User: The target is an Smr domain-containing protein from Clostridia.

Target sequence: MNAGIWELDLHGKNVLQAKQEVDAALKKADSSVYRLRIIHGFHGGTGIRSMLQEEYSYGREPKVKRIQGGVNPGITELVLRDY

Starting nanobody, numbered sequentially along the chain: QVQLAESGGGLVQPGGSLRLSCSASGGAVITSPMGWYRQAPGKQRELVASIGNIVDDTTNYADSVKGRFTISRDNVEKRVYLEMNNLKPEDTAVYYCNAKYRGRDYWGQGTQVTVSS

Predicted structure:
């Protein structure tokens, strides 16, 4: 069941727009959401991927327990709860 | 596997109301942009209403339905709704639920709405 996973498709967004959407999702997610999956691509550059690593790693955002890669390099996952 | 299933269509008199429901199962499809389209016999399928992804409250409506139709999403029940009020004969069509998920369009099988006296 995928009830606790939210996906955001940010492909084609600039870095500022992407950060705004991720922050909005983090604010809106309640305790039932344990993972935020970001689809950002990598063909046109790694700006969104790099922003995600910079902003949400190492406890910089308390709601994000850790950041990890997805099934391919165009996907990054923010782990909000460990089960 | 992504599945969309519409319900709530039927026969109604002009001026009446219907509420369409679309169940969205499989993956995280409910968190994606979704919409309602309709197709009358001999006409092209047209957008009726759309709603953005899970963090985007932006809704859009065809001019012909503004003020009469309302799209909404229930993330817990994994459903998207179309509230249709003050229905007119020209609203008669098959209504389709759509989701734009992982770069693909997904469609339900459609539900018939008939507005006739």
């Amino acid at each position: 069941m995928n009830a606790g996973i939210w996906e955001l498709d940010l492909h084609g967004k600039n870095v500022l727009q992407a950060k705004q959407e991720v922050d909005a999702a983090l604010k809106k997610a309640d305790s039932s959401v344990y993972r935020l999956r970001i689809i950002h691509g990598f063909h046109g550059g790694t700006g969104i991927r790099s922003m995600l690593q910079e902003e949400y790693s190492y406890g910089r955002e308390p709601k994000v327990k850790r950041i990890q890669g997805g099934v391919n390099p165009g996907i990054t996952e923010l782990v909000l709860r460990d089960y | 596997q992504v599945q969309l299933a519409e319900s709530g269509g039927g026969l109604v008199q002009p001026g009446g109301s219907l509420r369409l429901s679309c169940s969205a199962s499989g993956g995280a499809v409910i968190t994606s942009p979704m919409g309602w389209y309709r197709q009358a016999p001999g006409k092209q399928r047209e957008l009726v209403a759309s709603i953005g992804n899970i963090v985007d409250d932006t809704t859009n409506y065809a001019d012909s339905v503004k003020g009469r139709f309302t799209i909404s999403r229930d993330n817990v029940e994994k459903r998207v709704y179309l509230e249709m009020n003050n229905l007119k004969p020209e609203d008669t069509a098959v209504y389709y639920c759509n989701a734009k998920y992982r770069g693909r369009d997904y469609w339900g099988q459609g539900t018939q709405v008939t507005v006739s006296s």

All structures and binding effects here are computed predictions, with no experimental measurements behind them.

The first step is Ile54→Val in the nanobody's CDR2. What happens?

Model: Predicted binding is essentially unchanged. Like isoleucine, valine rests against the target's Trp6 and keeps a backbone hydrogen bond to the target's Lys28. Both side chains branch at the beta carbon, and the extra methyl group seems dispensable here. The starting design remains the template for further mutations.

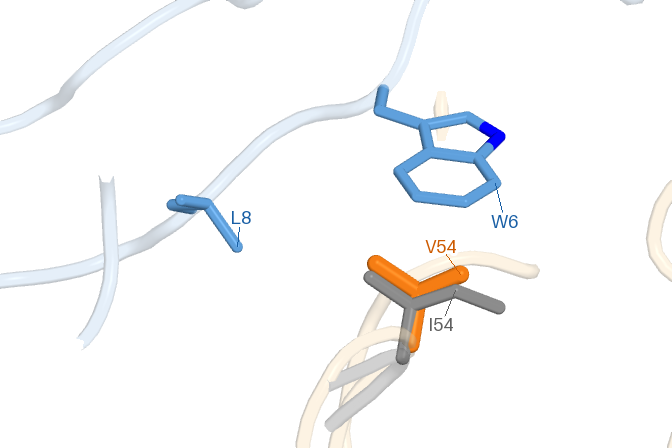
Ile54→Val beside target Trp6 and Leu8, with the old side chain in gray, the new one in orange and target residues in blue. The close-ups each come from a single predicted structure, whose polar contacts are dashed; the text counts only contacts that most of the models share.

User: What about Thr31→Ser in CDR1 together with Tyr101→Leu in CDR3?

Model: Computed binding goes down, so neither is kept. In the template, Thr31 touches the target's Trp6 and hydrogen-bonds to the backbone of its Glu7, while Tyr101 lies against Glu7 and hydrogen-bonds to it. Serine lacks threonine's methyl group, and leucine lacks tyrosine's ring and hydroxyl. Either loss could matter, and the variant's placement is too uncertain to show new contacts.

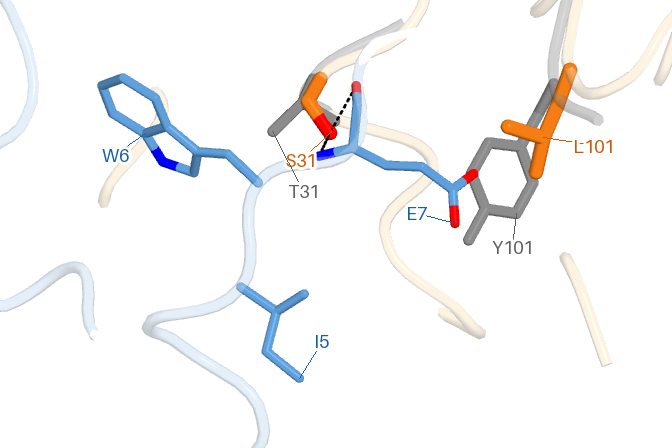
Thr31→Ser and Tyr101→Leu, with target Ile5, Trp6 and Glu7.

User: And Tyr101→Lys on its own?

Model: It scores below the template and is dropped. Lysine could in principle pair with the target's acidic Glu7, but no reliable complex emerges. A flexible charged chain is probably a poor substitute for a flat ring that offers both surface contact and a hydrogen bond.

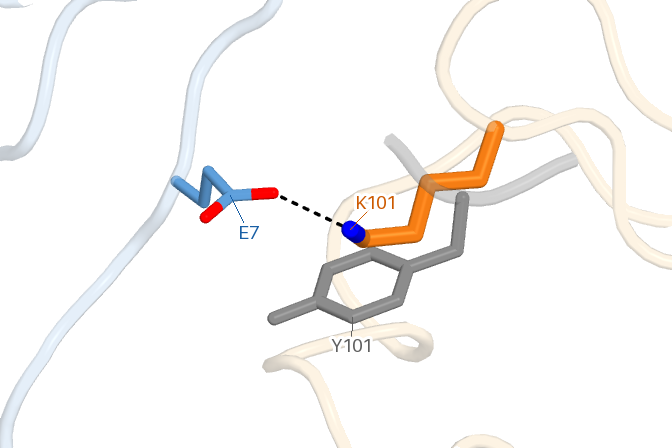
Tyr101→Lys next to target Glu7.

User: How does Arg102→Lys, also in CDR3, fare?

Model: Predicted binding is reduced, and arginine stays. Arg102 forms a salt bridge with the target's Glu7 and leans on its Ile39, despite the like charge of target Arg37 nearby. The lysine variant has no dependable pose. Since the charge is preserved, arginine's reach and broad guanidinium group may be what counts.

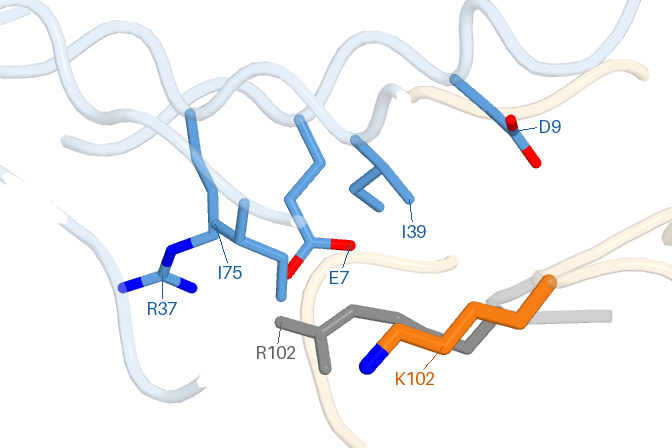
Arg102→Lys among target Glu7, Asp9, Arg37, Ile39 and Ile75.

User: What if Gly27→Pro in CDR1 is combined with Ile54→Val?

Model: The pair underperforms in silico and is set aside. Gly27 only grazes the target's Asn2, and the variant cannot be placed with confidence. Because Val54 alone is neutral, suspicion falls on proline, which may forbid a loop shape that glycine allows, though it is not tested separately.

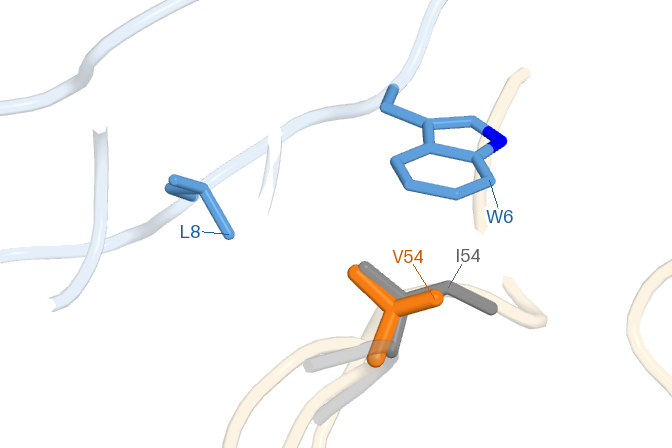
The Ile54→Val mutation of this pair, with target Trp6 and Leu8.

User: What does Asn53→Arg do in CDR2?

Model: Computed binding drops, so the template stands. Asn53 hydrogen-bonds to Glu21 on the target's helix. Arginine might seem a natural partner for that glutamate, yet the prediction settles on no clear arrangement. It may simply be too long for a spot that suits a compact amide.

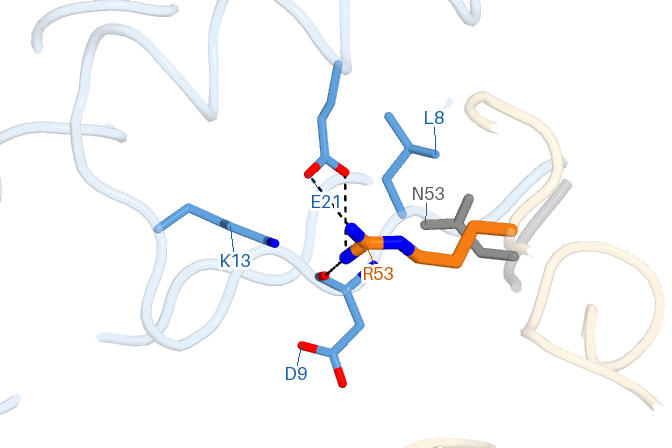
Asn53→Arg with target Leu8, Asp9, Lys13 and Glu21.

User: Back at nanobody position 54, how about Ile54→Glu?

Model: This scores below the template and is not kept. It puts a charge where isoleucine makes a hydrophobic contact with the target's Trp6. The variant's pose is uncertain, but any attraction to the target's Lys28 apparently fails to compensate.

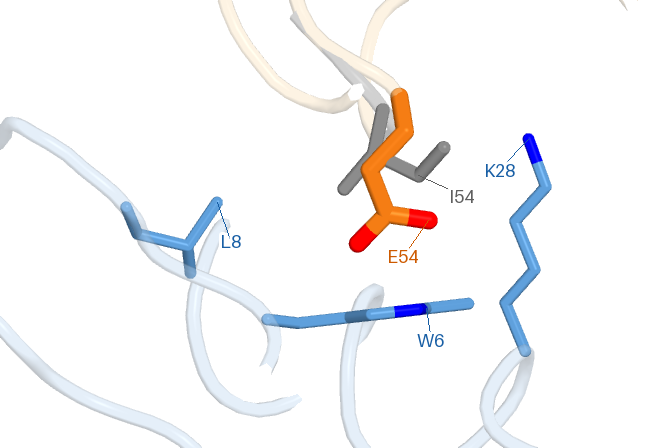
Ile54→Glu, laid onto the earlier design's pose, with target Trp6, Leu8 and Lys28.

User: And Ile54→Leu?

Model: Predicted binding is reduced, with no trustworthy pose, so Ile54 remains. Leucine is about as hydrophobic as isoleucine but branches farther from the backbone. With valine tolerated and both leucine and glutamate disfavored, the site beside the target's Trp6 appears to prefer a beta-branched shape.

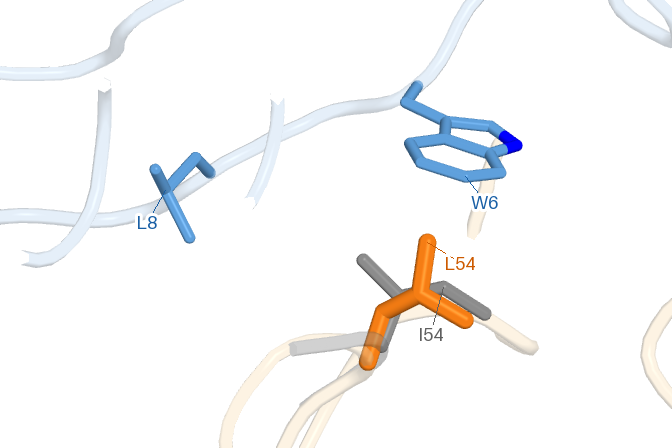
Ile54→Leu near target Trp6 and Leu8.

User: The next step is Asp56→Trp in CDR2. What comes of it?

Model: Predicted binding is improved, and this becomes the template. Asp56 has no lasting contact with the target, whereas tryptophan lies across Gln20, Glu21 and Ala24 of the target's helix and hydrogen-bonds to Glu21. Covering that surface plausibly helps, as may removing a negative charge near the glutamate.

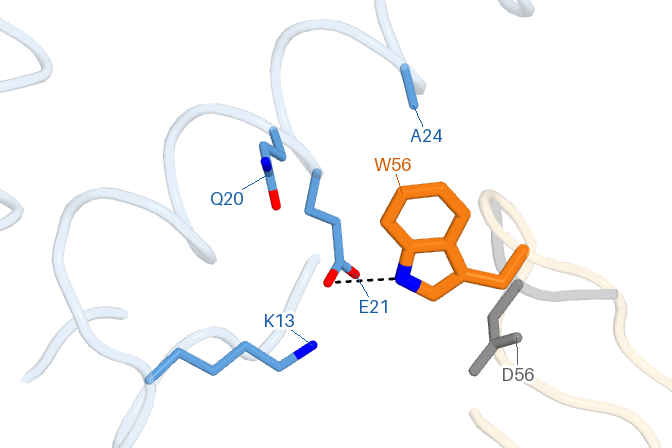
Asp56→Trp with target Lys13, Gln20, Glu21 and Ala24.

User: What about changing both its neighbors, Val55→Gly and Asp57→Gly?

Model: The double mutant outperforms the template in silico, and both glycines are carried forward. Val55 sits against the target's Leu8, Glu21, Ala24 and Ala25, while Gly55 only brushes Ala24, Ala25 and Lys28. Gly57 gives up the salt bridge that Asp57 makes with target Lys28.

Other contacts shift too. The nanobody's Asn53 now touches target Leu8 and hydrogen-bonds to the backbone of target Asp9. Ile54 trades its backbone hydrogen bond to Lys28 for packing against that residue, and Trp56 loses its hydrogen bond to Glu21. The glycines may let CDR2 settle into a better fit, but neither can be credited individually.

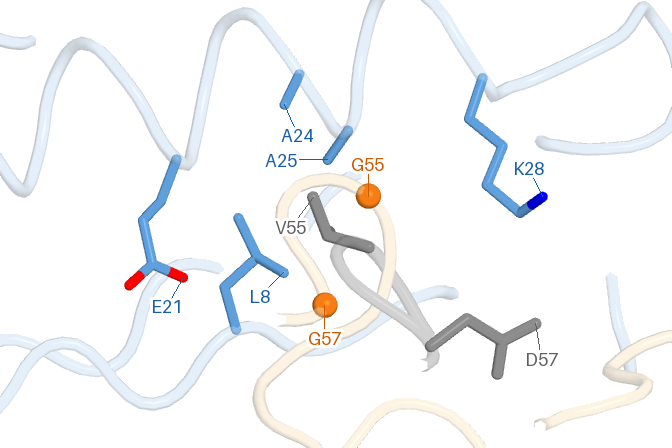
Val55→Gly and Asp57→Gly, with target Leu8, Glu21, Ala24, Ala25 and Lys28.

User: How does Val29→Leu in CDR1 do?

Model: Computed binding falls sharply, and the mutation is discarded. Val29 has no persistent contact with the target and the variant has no reliable pose, so the contacts don't explain the drop. Valine may help shape CDR1 from within.

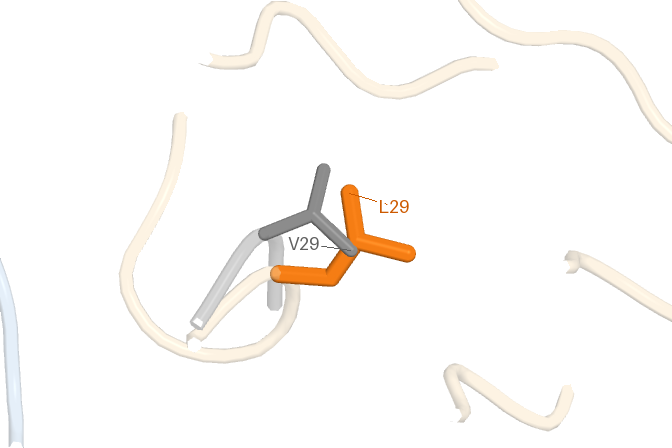
Val29→Leu, with no target residue close enough to be drawn.

User: And Trp56→Leu in CDR2?

Model: It scores above the template and takes its place. Leucine covers the same target residues as tryptophan: Gln20, Glu21 and Ala24. The nanobody's Asn53 loses its hydrogen bond to Glu21, so the contacts offer no obvious reason for the gain. Perhaps a smaller hydrophobic side chain fits this helix face more comfortably.

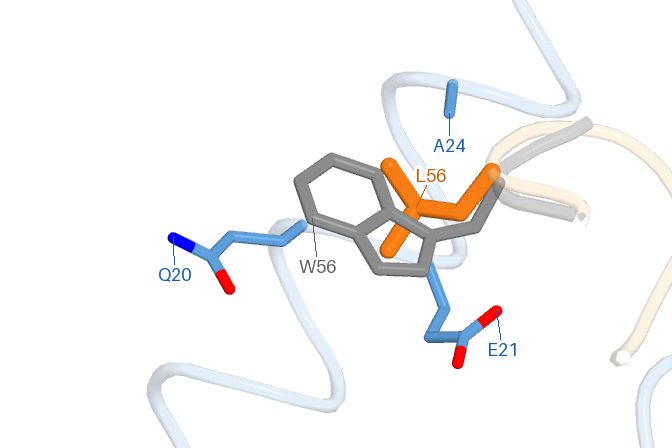
Trp56→Leu against target Gln20, Glu21 and Ala24.

User: What happens with Ala28→Val in CDR1 plus Leu56→Asp?

Model: Predicted binding is greatly reduced, and neither is kept. Ala28 nestles against the target's Glu7, where valine adds bulk. Aspartate, the original residue at 56, replaces leucine's hydrophobic contact with a negative charge near target Glu21. The earlier steps make that reversal a likely contributor, but with both mutations present and no credible pose, the blame cannot be divided.

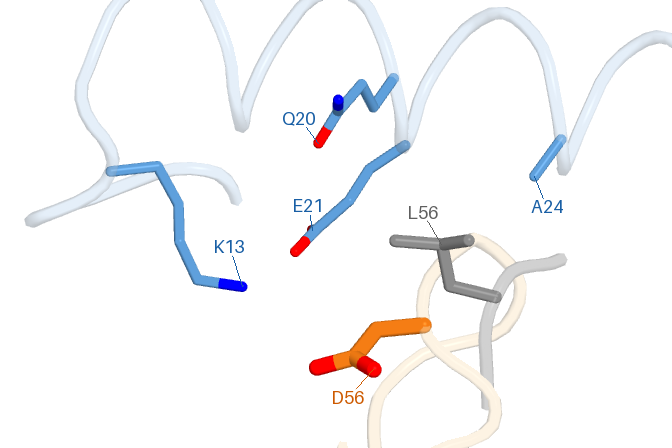
The Leu56→Asp mutation of this pair, with target Lys13, Gln20, Glu21 and Ala24.

User: What does Val29→Leu do now that the template carries Leu56?

Model: Again it scores far below the template, so Val29 stays. Neither valine nor leucine engages the target consistently, but over in CDR2, Ile54 loses its contact with target Lys28. That hints at an indirect effect on how the loops sit, although it hardly accounts for so large a drop.

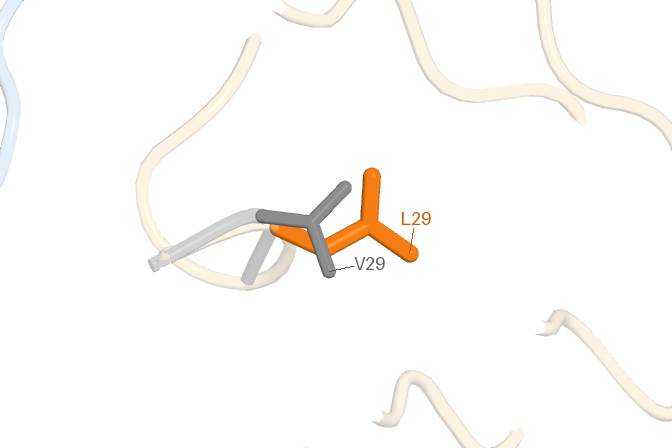
Val29→Leu in the Leu56 template, with no target residue near enough to be shown.

User: How about Ala28→Ile alone?

Model: Computed binding goes down, and alanine is retained. Isoleucine reaches the target's Asn2 and Ile5 as well as Glu7, and the nanobody's Arg102 gains packing against Glu7. However, Tyr101 loses its hydrogen bond to Glu7, and Ile54 no longer touches target Lys28. The added bulk seems to win local contact while disturbing more useful interactions.

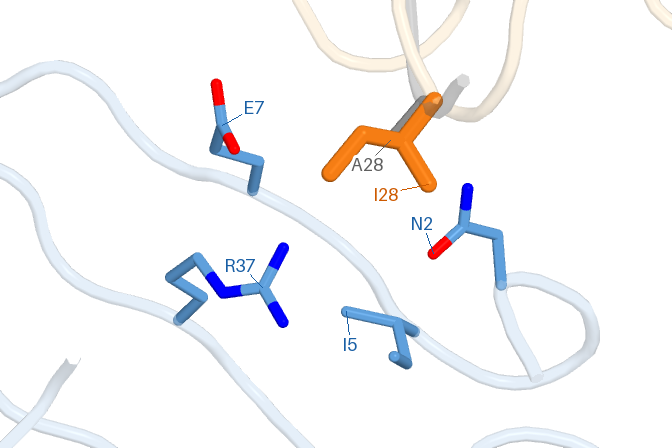
Ala28→Ile with target Asn2, Ile5, Glu7 and Arg37.

User: And Gly55→Leu with Leu56→Val in CDR2?

Model: The pair underperforms badly in silico and is not adopted. Gly55 skims the target's helix, where leucine might crowd the surface or restrict the loop. Valine at 56 may be too short to span target Gln20, Glu21 and Ala24. With no convincing pose and no test of either alone, both explanations are tentative.

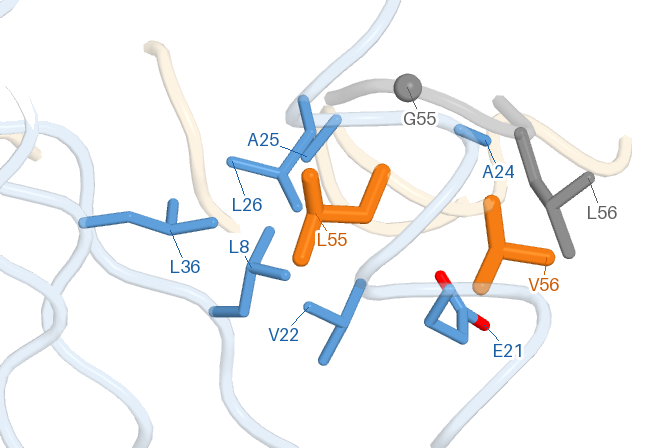
Gly55→Leu and Leu56→Val, laid onto the earlier design's pose, with target Leu8, Glu21, Val22, Ala24, Ala25, Leu26 and Leu36.

User: Which design is best overall, and what does this target want from a binder?

Model: The best carries Val55→Gly, Asp56→Leu and Asp57→Gly, all in CDR2. Its predicted binding is greatly improved over the start, and the modelled interface is moderately confident.

Final sequence: QVQLAESGGGLVQPGGSLRLSCSASGGAVITSPMGWYRQAPGKQRELVASIGNIGLGTTNYADSVKGRFTISRDNVEKRVYLEMNNLKPEDTAVYYCNAKYRGRDYWGQGTQVTVSS

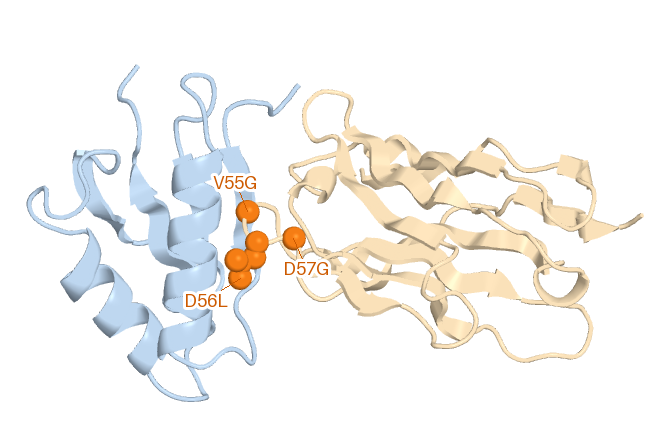
The whole final complex, with the target in pale blue, the nanobody in pale orange and side chains that differ from the start as orange spheres.

The predictions favor a binder that spans the target's strand from Trp6 to Asp9 and the neighboring helix. Around target Glu7, they favor a small Ala28, the ring and hydroxyl of Tyr101, and a salt bridge from Arg102. The nanobody's Thr31 and compact Asn53 supply hydrogen bonds to the strand's backbone, and a beta-branched hydrophobic residue at 54 suits target Trp6.

Against the helix, they favor a hydrophobic side chain at nanobody position 56, leucine over tryptophan, covering target Gln20, Glu21 and Ala24. Glycines at 55 and 57 are favored as a pair, even at the cost of a salt bridge.

In the nanobody, the predictions argue against lysine at 101 or 102, arginine at 53, glutamate or leucine at 54, extra bulk at 28, and probably proline at 27 and aspartate at 56. They also favor leaving Val29 alone, since leucine there is costly even without direct contact with the target.